# Minibinder substitutions against a Pseudomonas response regulator

The target is a response regulator receiver domain-containing protein from Pseudomonas.

Target sequence: MQMKRKVLIAEDEAALAEMLSEVFEDAGFDVIAFESADEACAQLHQHVGGLDLLFTDVKMPGEKTGLDLVFAARKYRPELPIVVSSGYFEGPVQQIDQVTLLPKPWSLEKLMAVCDLDFK

Starting binder: SARIREVRALARAAAQLRFFEFGLRRTLDYIRDNPDRFSPAEGRQLIADFLDLFARFIAFQQR

Structure prediction before any mutation:
Amino acid sequence: MQMKRKVLIAEDEAALAEMLSEVFEDAGFDVIAFESADEACAQLHQHVGGLDLLFTDVKMPGEKTGLDLVFAARKYRPELPIVVSSGYFEGPVQQIDQVTLLPKPWSLEKLMAVCDLDFK
Amino acid sequence: SARIREVRALARAAAQLRFFEFGLRRTLDYIRDNPDRFSPAEGRQLIADFLDLFARFIAFQQR
Repeated sequence: MQMKRKVLIAEDEAALAEMLSEVFEDAGFDVIAFESADEACAQLHQHVGGLDLLFTDVKMPGEKTGLDLVFAARKYRPELPIVVSSGYFEGPVQQIDQVTLLPKPWSLEKLMAVCDLDFK
Repeated sequence: SARIREVRALARAAAQLRFFEFGLRRTLDYIRDNPDRFSPAEGRQLIADFLDLFARFIAFQQR
């Protein structure tokens, strides 16, 4: 029996999150989505062991950022594929090793390439 | 300079077209694959909902 790949998405803009979820679902992923890094970090321990991909924006409402989420995930899974999306890459984002950077606006082709998506 | 900005805006719009095609195809396929679930008005509403989502998607991608 072949298990679906699983992605965690942290994105506060509902239209972006929904479009991302639709793309990943069409590519065969199980999707869990959070509207903030605070929520994602709070639930991370329940999901991180089964993730195949973490996709996060950098700036979101609340106390934590997507970079906090990346650091938290790395404590559990040093080799987890992580994509970090931002409309503006600066400072701390530029210094994060072992993540793939995906600047906004995304093209579908670039999103599929960095996330290793293949539509069926 | 105004011409350059216009060409860049068109290129960005063209790059977003694939998301539009993806999302619209997915919406139309859902309607087609569930022929007994939706009245014509409900099908039109699903398409309108996608168009609204896509308009918001484009706007937030460019902020």

All structures and outcomes here are computed rather than measured, so read every binding effect as a prediction.

Round 1. Problem: True or false: R to E at position 18 would outperform the baseline, the starting binder. Solution: False, it is predicted to bind far worse. Binder R18 lies against target L108 and forms a salt bridge with E109. With glutamate, no reliable binding arrangement emerges, perhaps because its negative charge reaches toward target E109.

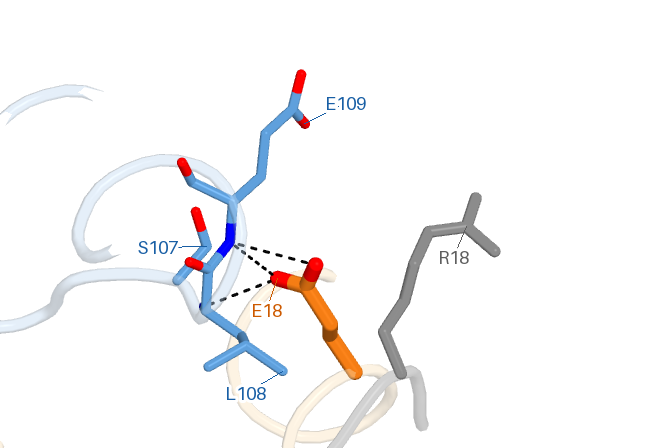
R to E at position 18 near target S107, L108 and E109, with the old side chain gray, the new one orange and target residues blue. These views use one predicted model apiece and draw its polar contacts as dashes; only those that persist from model to model count as bonds in the text.

Round 2. Problem: You need a binder at least as good as the baseline. Does F to L at position 22 clear that bar? Solution: No, it is predicted to fall far short. Binder F22 rests against target E22, V23, D26 and F119. Leucine leaves the complex uncertain, suggesting that hydrophobicity without a broad ring is insufficient here.

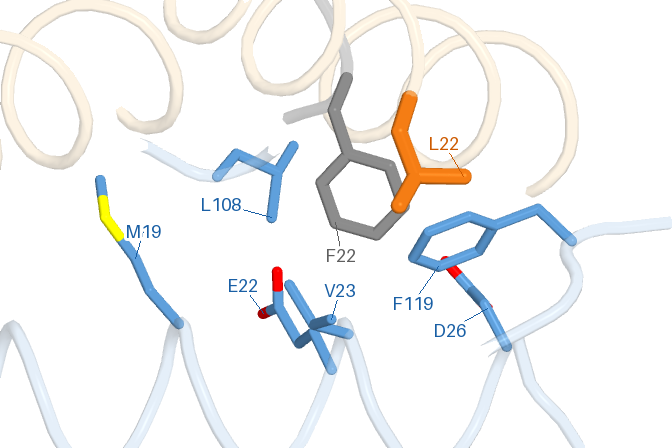
F to L at position 22, with target E22, V23, D26 and F119.

Round 3. Problem: Report the expected binding outcome of R to S at position 18. Solution: Likely improved, and this variant becomes the baseline. Serine gives up the salt bridge to target E109 but still touches L108. A short polar side chain may fit here better than a long charged one.

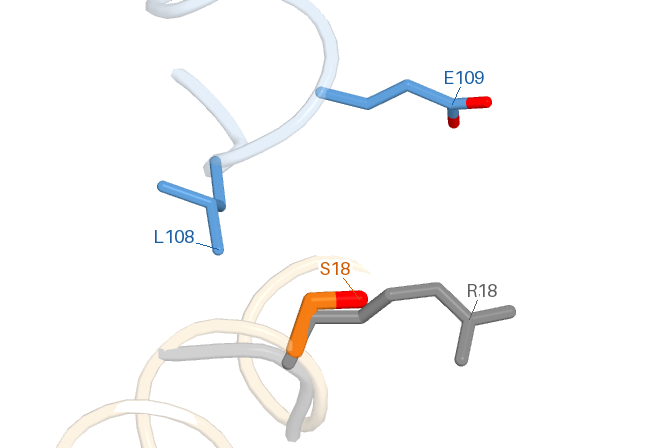
R to S at position 18, with target L108 and E109.

Round 4. Problem: True or false: F to A at position 60 would outperform the baseline. Solution: True, predicted binding improves, and the substitution is kept. Alanine retains the contacts with target E13 and L16, while binder Q61 now reaches target L16. Removing the ring may let this helix settle more comfortably.

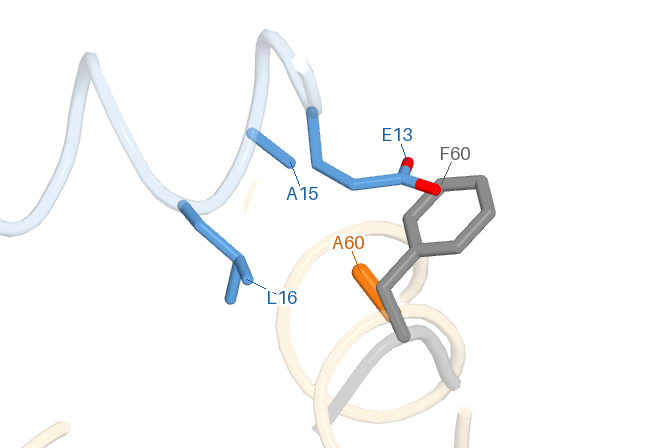
F to A at position 60, with target E13, A15 and L16.

Round 5. Problem: Is R to K at position 63 at least as good as the baseline? Solution: Yes, it is predicted to match it, but is not kept. Arginine only grazes target E13, whereas lysine forms a salt bridge with it. An ion pair at the binder's tip apparently adds little.

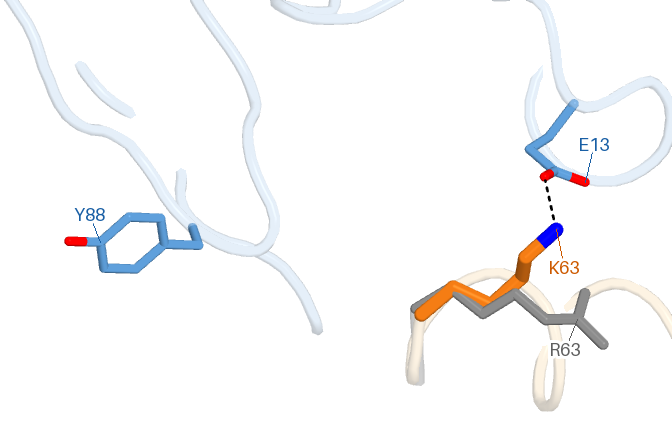
R to K at position 63, with target E13 and Y88.

Round 6. Problem: Report the expected binding outcome of F to S at position 19. Solution: Likely severely impaired. Binder F19 nestles among target M19, W106, S107, L108 and L111. The serine variant cannot be placed reliably, probably because a small hydroxyl side chain leaves this largely hydrophobic pocket empty.

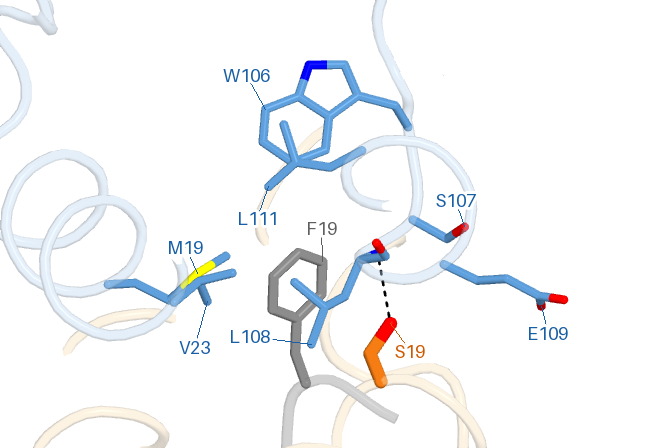
F to S at position 19, with target M19, W106, L108 and L111.

Round 7. Problem: True or false: F to D at position 57 would outperform the baseline. Solution: False, it is predicted to underperform badly. Binder F57 covers target A15, L16, M19 and W106. Aspartate yields no dependable complex, consistent with the cost of burying a charge against nonpolar residues.

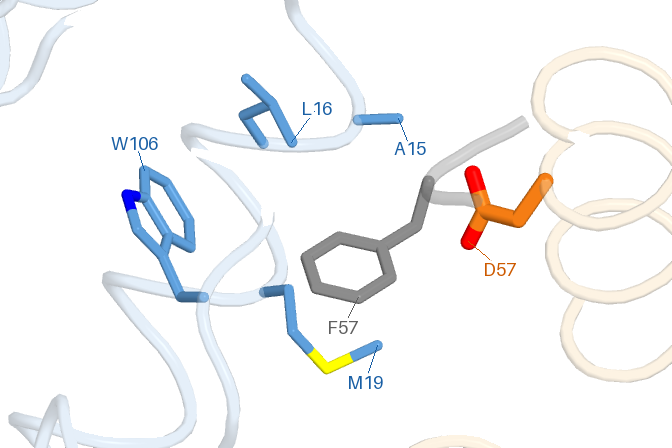
F to D at position 57, laid onto the earlier design's pose, with target A15, L16, M19 and W106.

Round 8. Problem: Does F to W at position 57 clear the bar set by the baseline? Solution: No, its predicted binding falls far short. Tryptophan still meets target L16, M19 and W106 but loses A15. That loss alone hardly explains the drop; the larger ring may fit poorly.

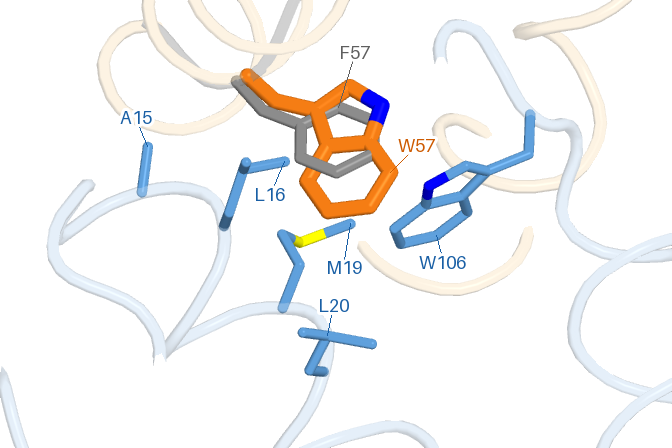
F to W at position 57, with target A15, L16, M19 and W106.

Round 9. Problem: Report the expected binding outcome of S to D at position 18. Solution: Likely comparable, so serine stays. In the current baseline, serine touches target L108 and hydrogen-bonds to E109. Aspartate keeps the L108 contact and hydrogen-bonds to the backbone of both target residues. Since glutamate fares so poorly, length seems to matter more than charge alone.

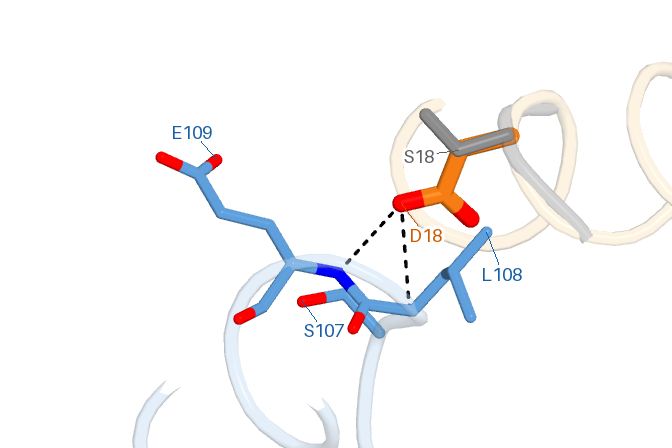
S to D at position 18, with target S107, L108 and E109.

Round 10. Problem: True or false: F to L at position 50 would outperform the baseline. Solution: False, modelled binding is far worse. Binder F50 only brushes target M19; leucine makes no lasting target contact, and binder L53 meets that methionine instead. These contacts do not explain the drop, though the ring might support the binder's fold.

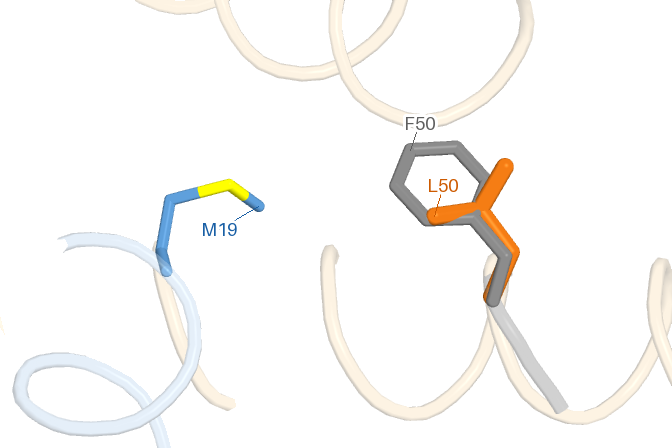
F to L at position 50, with target M19.

Round 11. Problem: Is F to Y at position 22 at least as good as the baseline? Solution: Yes, a tie is predicted, and phenylalanine stays. Tyrosine keeps target V23, L108 and F119 and adds hydrogen bonds to D26 and the E22 backbone. Losses may offset these gains: binder F19 leaves target L111, and binder R26 loses its salt bridge to target E25.

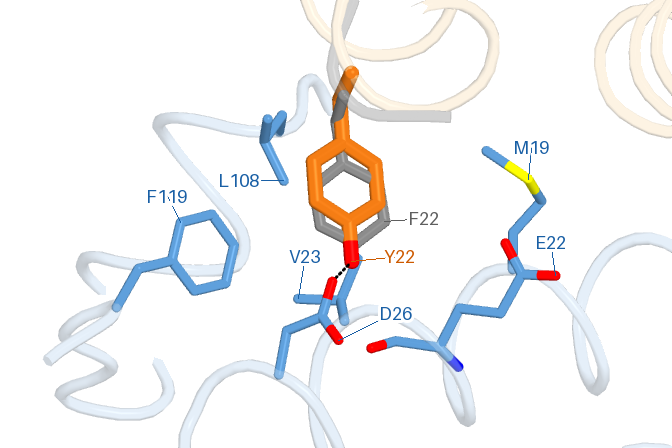
F to Y at position 22, with target E22, V23, D26, L108 and F119.

Round 12. Problem: Report the expected binding outcome of L to M at position 46. Solution: Likely comparable, and the baseline stands. Neither side chain steadily engages the target, which probably makes this conservative exchange harmless. Binder L53 gains contact with target M19, without evident benefit.

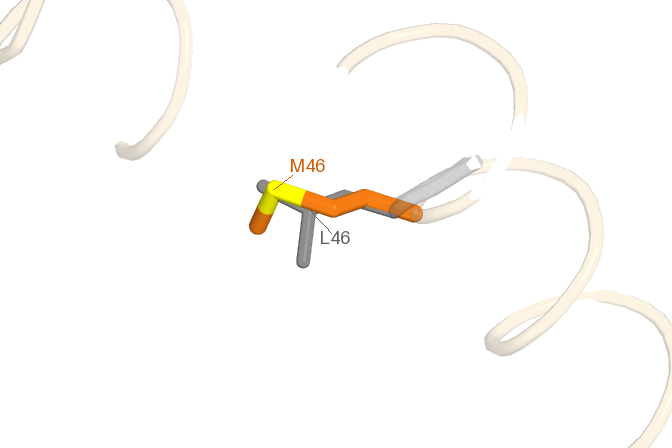
L to M at position 46, with no target residue close enough to draw.

Round 13. Problem: True or false: A to G at position 15 would outperform the baseline. Solution: True, predicted binding is far better, making this the new baseline. The alanine, in a binder loop, skims target S107, L108 and E109; glycine skims only S107. Binder F19 gains target V23, and target M19 trades contact with binder F22 for binder F54. Glycine's backbone freedom may let the helices seat better.

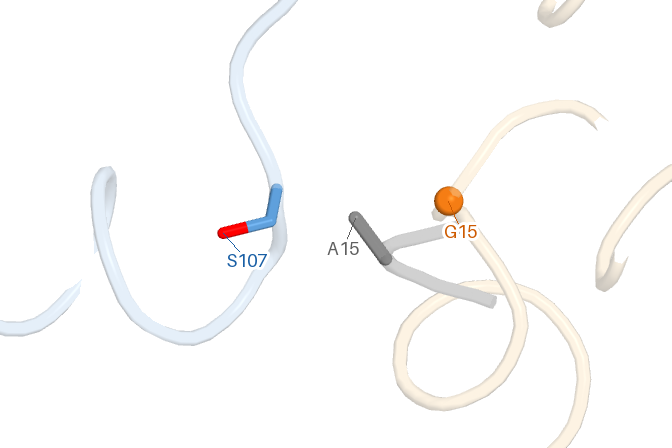
A to G at position 15, with target S107.

Round 14. Problem: Does F to Y at position 57 at least equal the baseline? Solution: No, it is predicted to fall short. Tyrosine holds target L16 and M19 but loses A15 and W106. Its hydroxyl may shift the ring on this nonpolar patch.

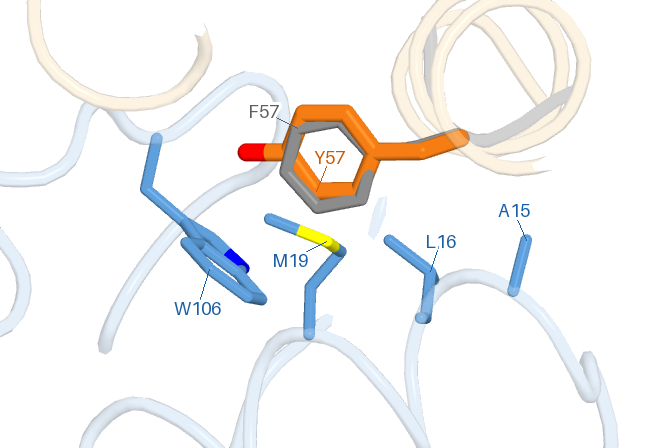
F to Y at position 57, with target A15, L16, M19 and W106.

Round 15. Problem: Report the expected binding outcome of R to W at position 26. Solution: Likely greatly impaired. Binder R26 forms salt bridges with target E22, E25 and D26, whereas tryptophan merely grazes D26. Losing this charge pairing probably outweighs a new bridge between binder R63 and target E13.

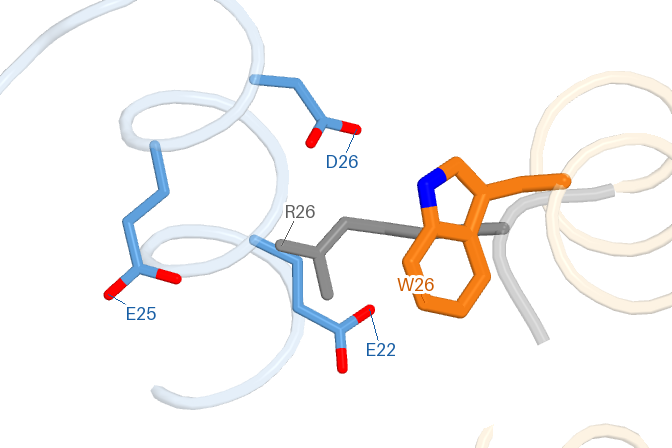
R to W at position 26, with target E22, E25 and D26.

Round 16. Problem: True or false: F to Q at position 22 would outperform the baseline. Solution: False, it is expected to bind far worse. The ring spans target E22, V23, D26, L108 and F119, while glutamine leaves the binder's placement in doubt. Together with leucine and tyrosine, this suggests a need for an aromatic side chain.

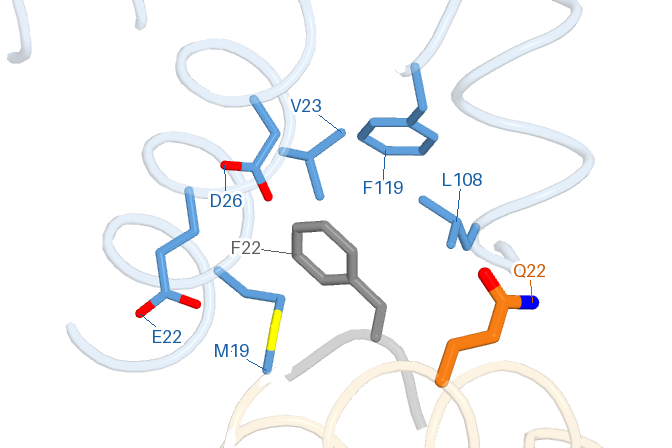
F to Q at position 22, with target E22, V23, D26, L108 and F119.

Round 17. Problem: Does F to R at position 54 clear the bar set by the baseline? Solution: No, it is predicted to miss by a wide margin. Binder F54 leans on target M19, and arginine gives no convincing bound structure. A charged group probably suits this hydrophobic contact poorly.

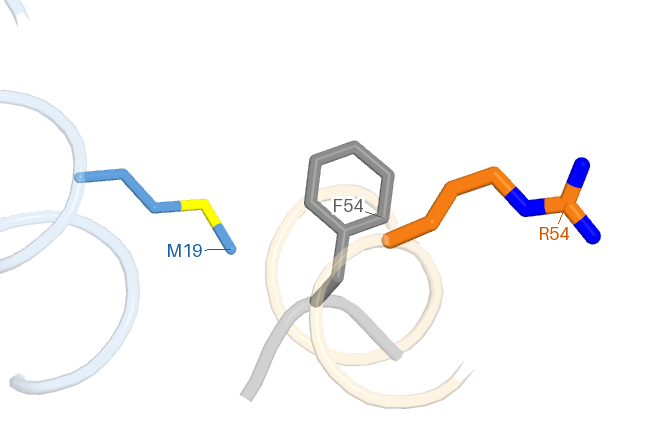
F to R at position 54, with target M19.

Round 18. Problem: Report the expected binding outcome of F to M at position 57. Solution: Likely impaired. Methionine keeps target A15, L16 and M19 but misses W106. Binder F19 also loses target S107 and L111, and binder A60 loses target L16. A flexible chain may brace the interface less well than a ring.

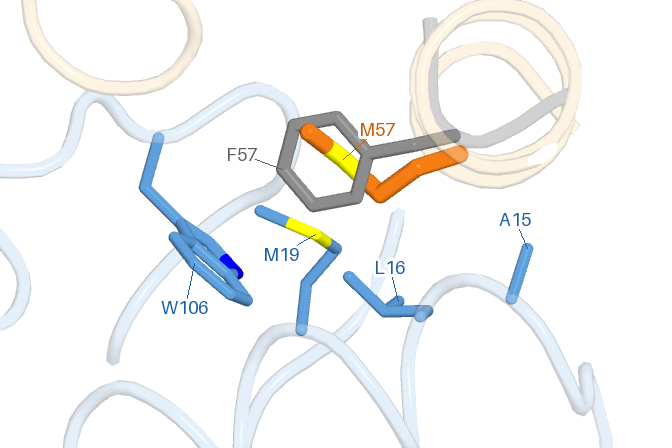
F to M at position 57, with target A15, L16, M19 and W106.

The best design overall comes from round 13 and is predicted to bind far better than the start. It combines A to G at position 15, R to S at position 18 and F to A at position 60, and its interface is modelled with confidence.

Final binder: SARIREVRALARAAGQLSFFEFGLRRTLDYIRDNPDRFSPAEGRQLIADFLDLFARFIAAQQR

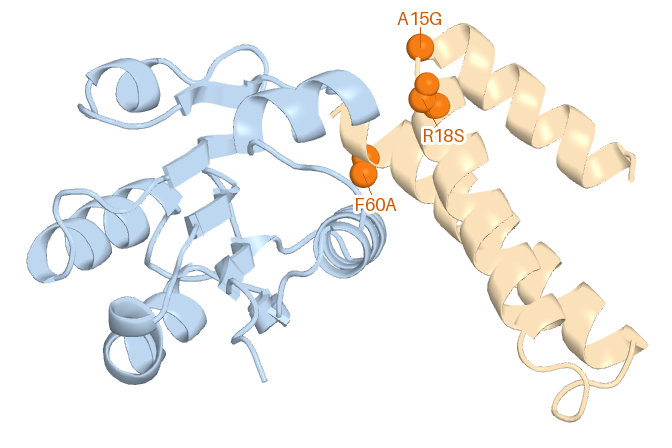
The whole final complex, with the target pale blue, the binder pale orange and side chains that differ from the start as orange spheres.

For this target, the predictions favor an aromatic core: binder F19 in the pocket lined by target M19, W106 and L108, binder F50 and F54 beside target M19, and binder F57 across target A15, L16, M19 and W106. Phenylalanine leads every alternative tried at position 57, while position 22 accepts phenylalanine or tyrosine. Binder R26 supplies positive charge to the target's acidic E22, E25 and D26. Binder Q16 and Q61 hydrogen-bond to the target W106 backbone, though neither is tested by substitution.

Around that core, the predictions favor small binder residues: glycine at 15, serine or aspartate at 18 and alanine at 60. They argue against long charged side chains at 18, a bulky neutral residue at 26, and replacing the core rings with aliphatic, small polar or charged groups.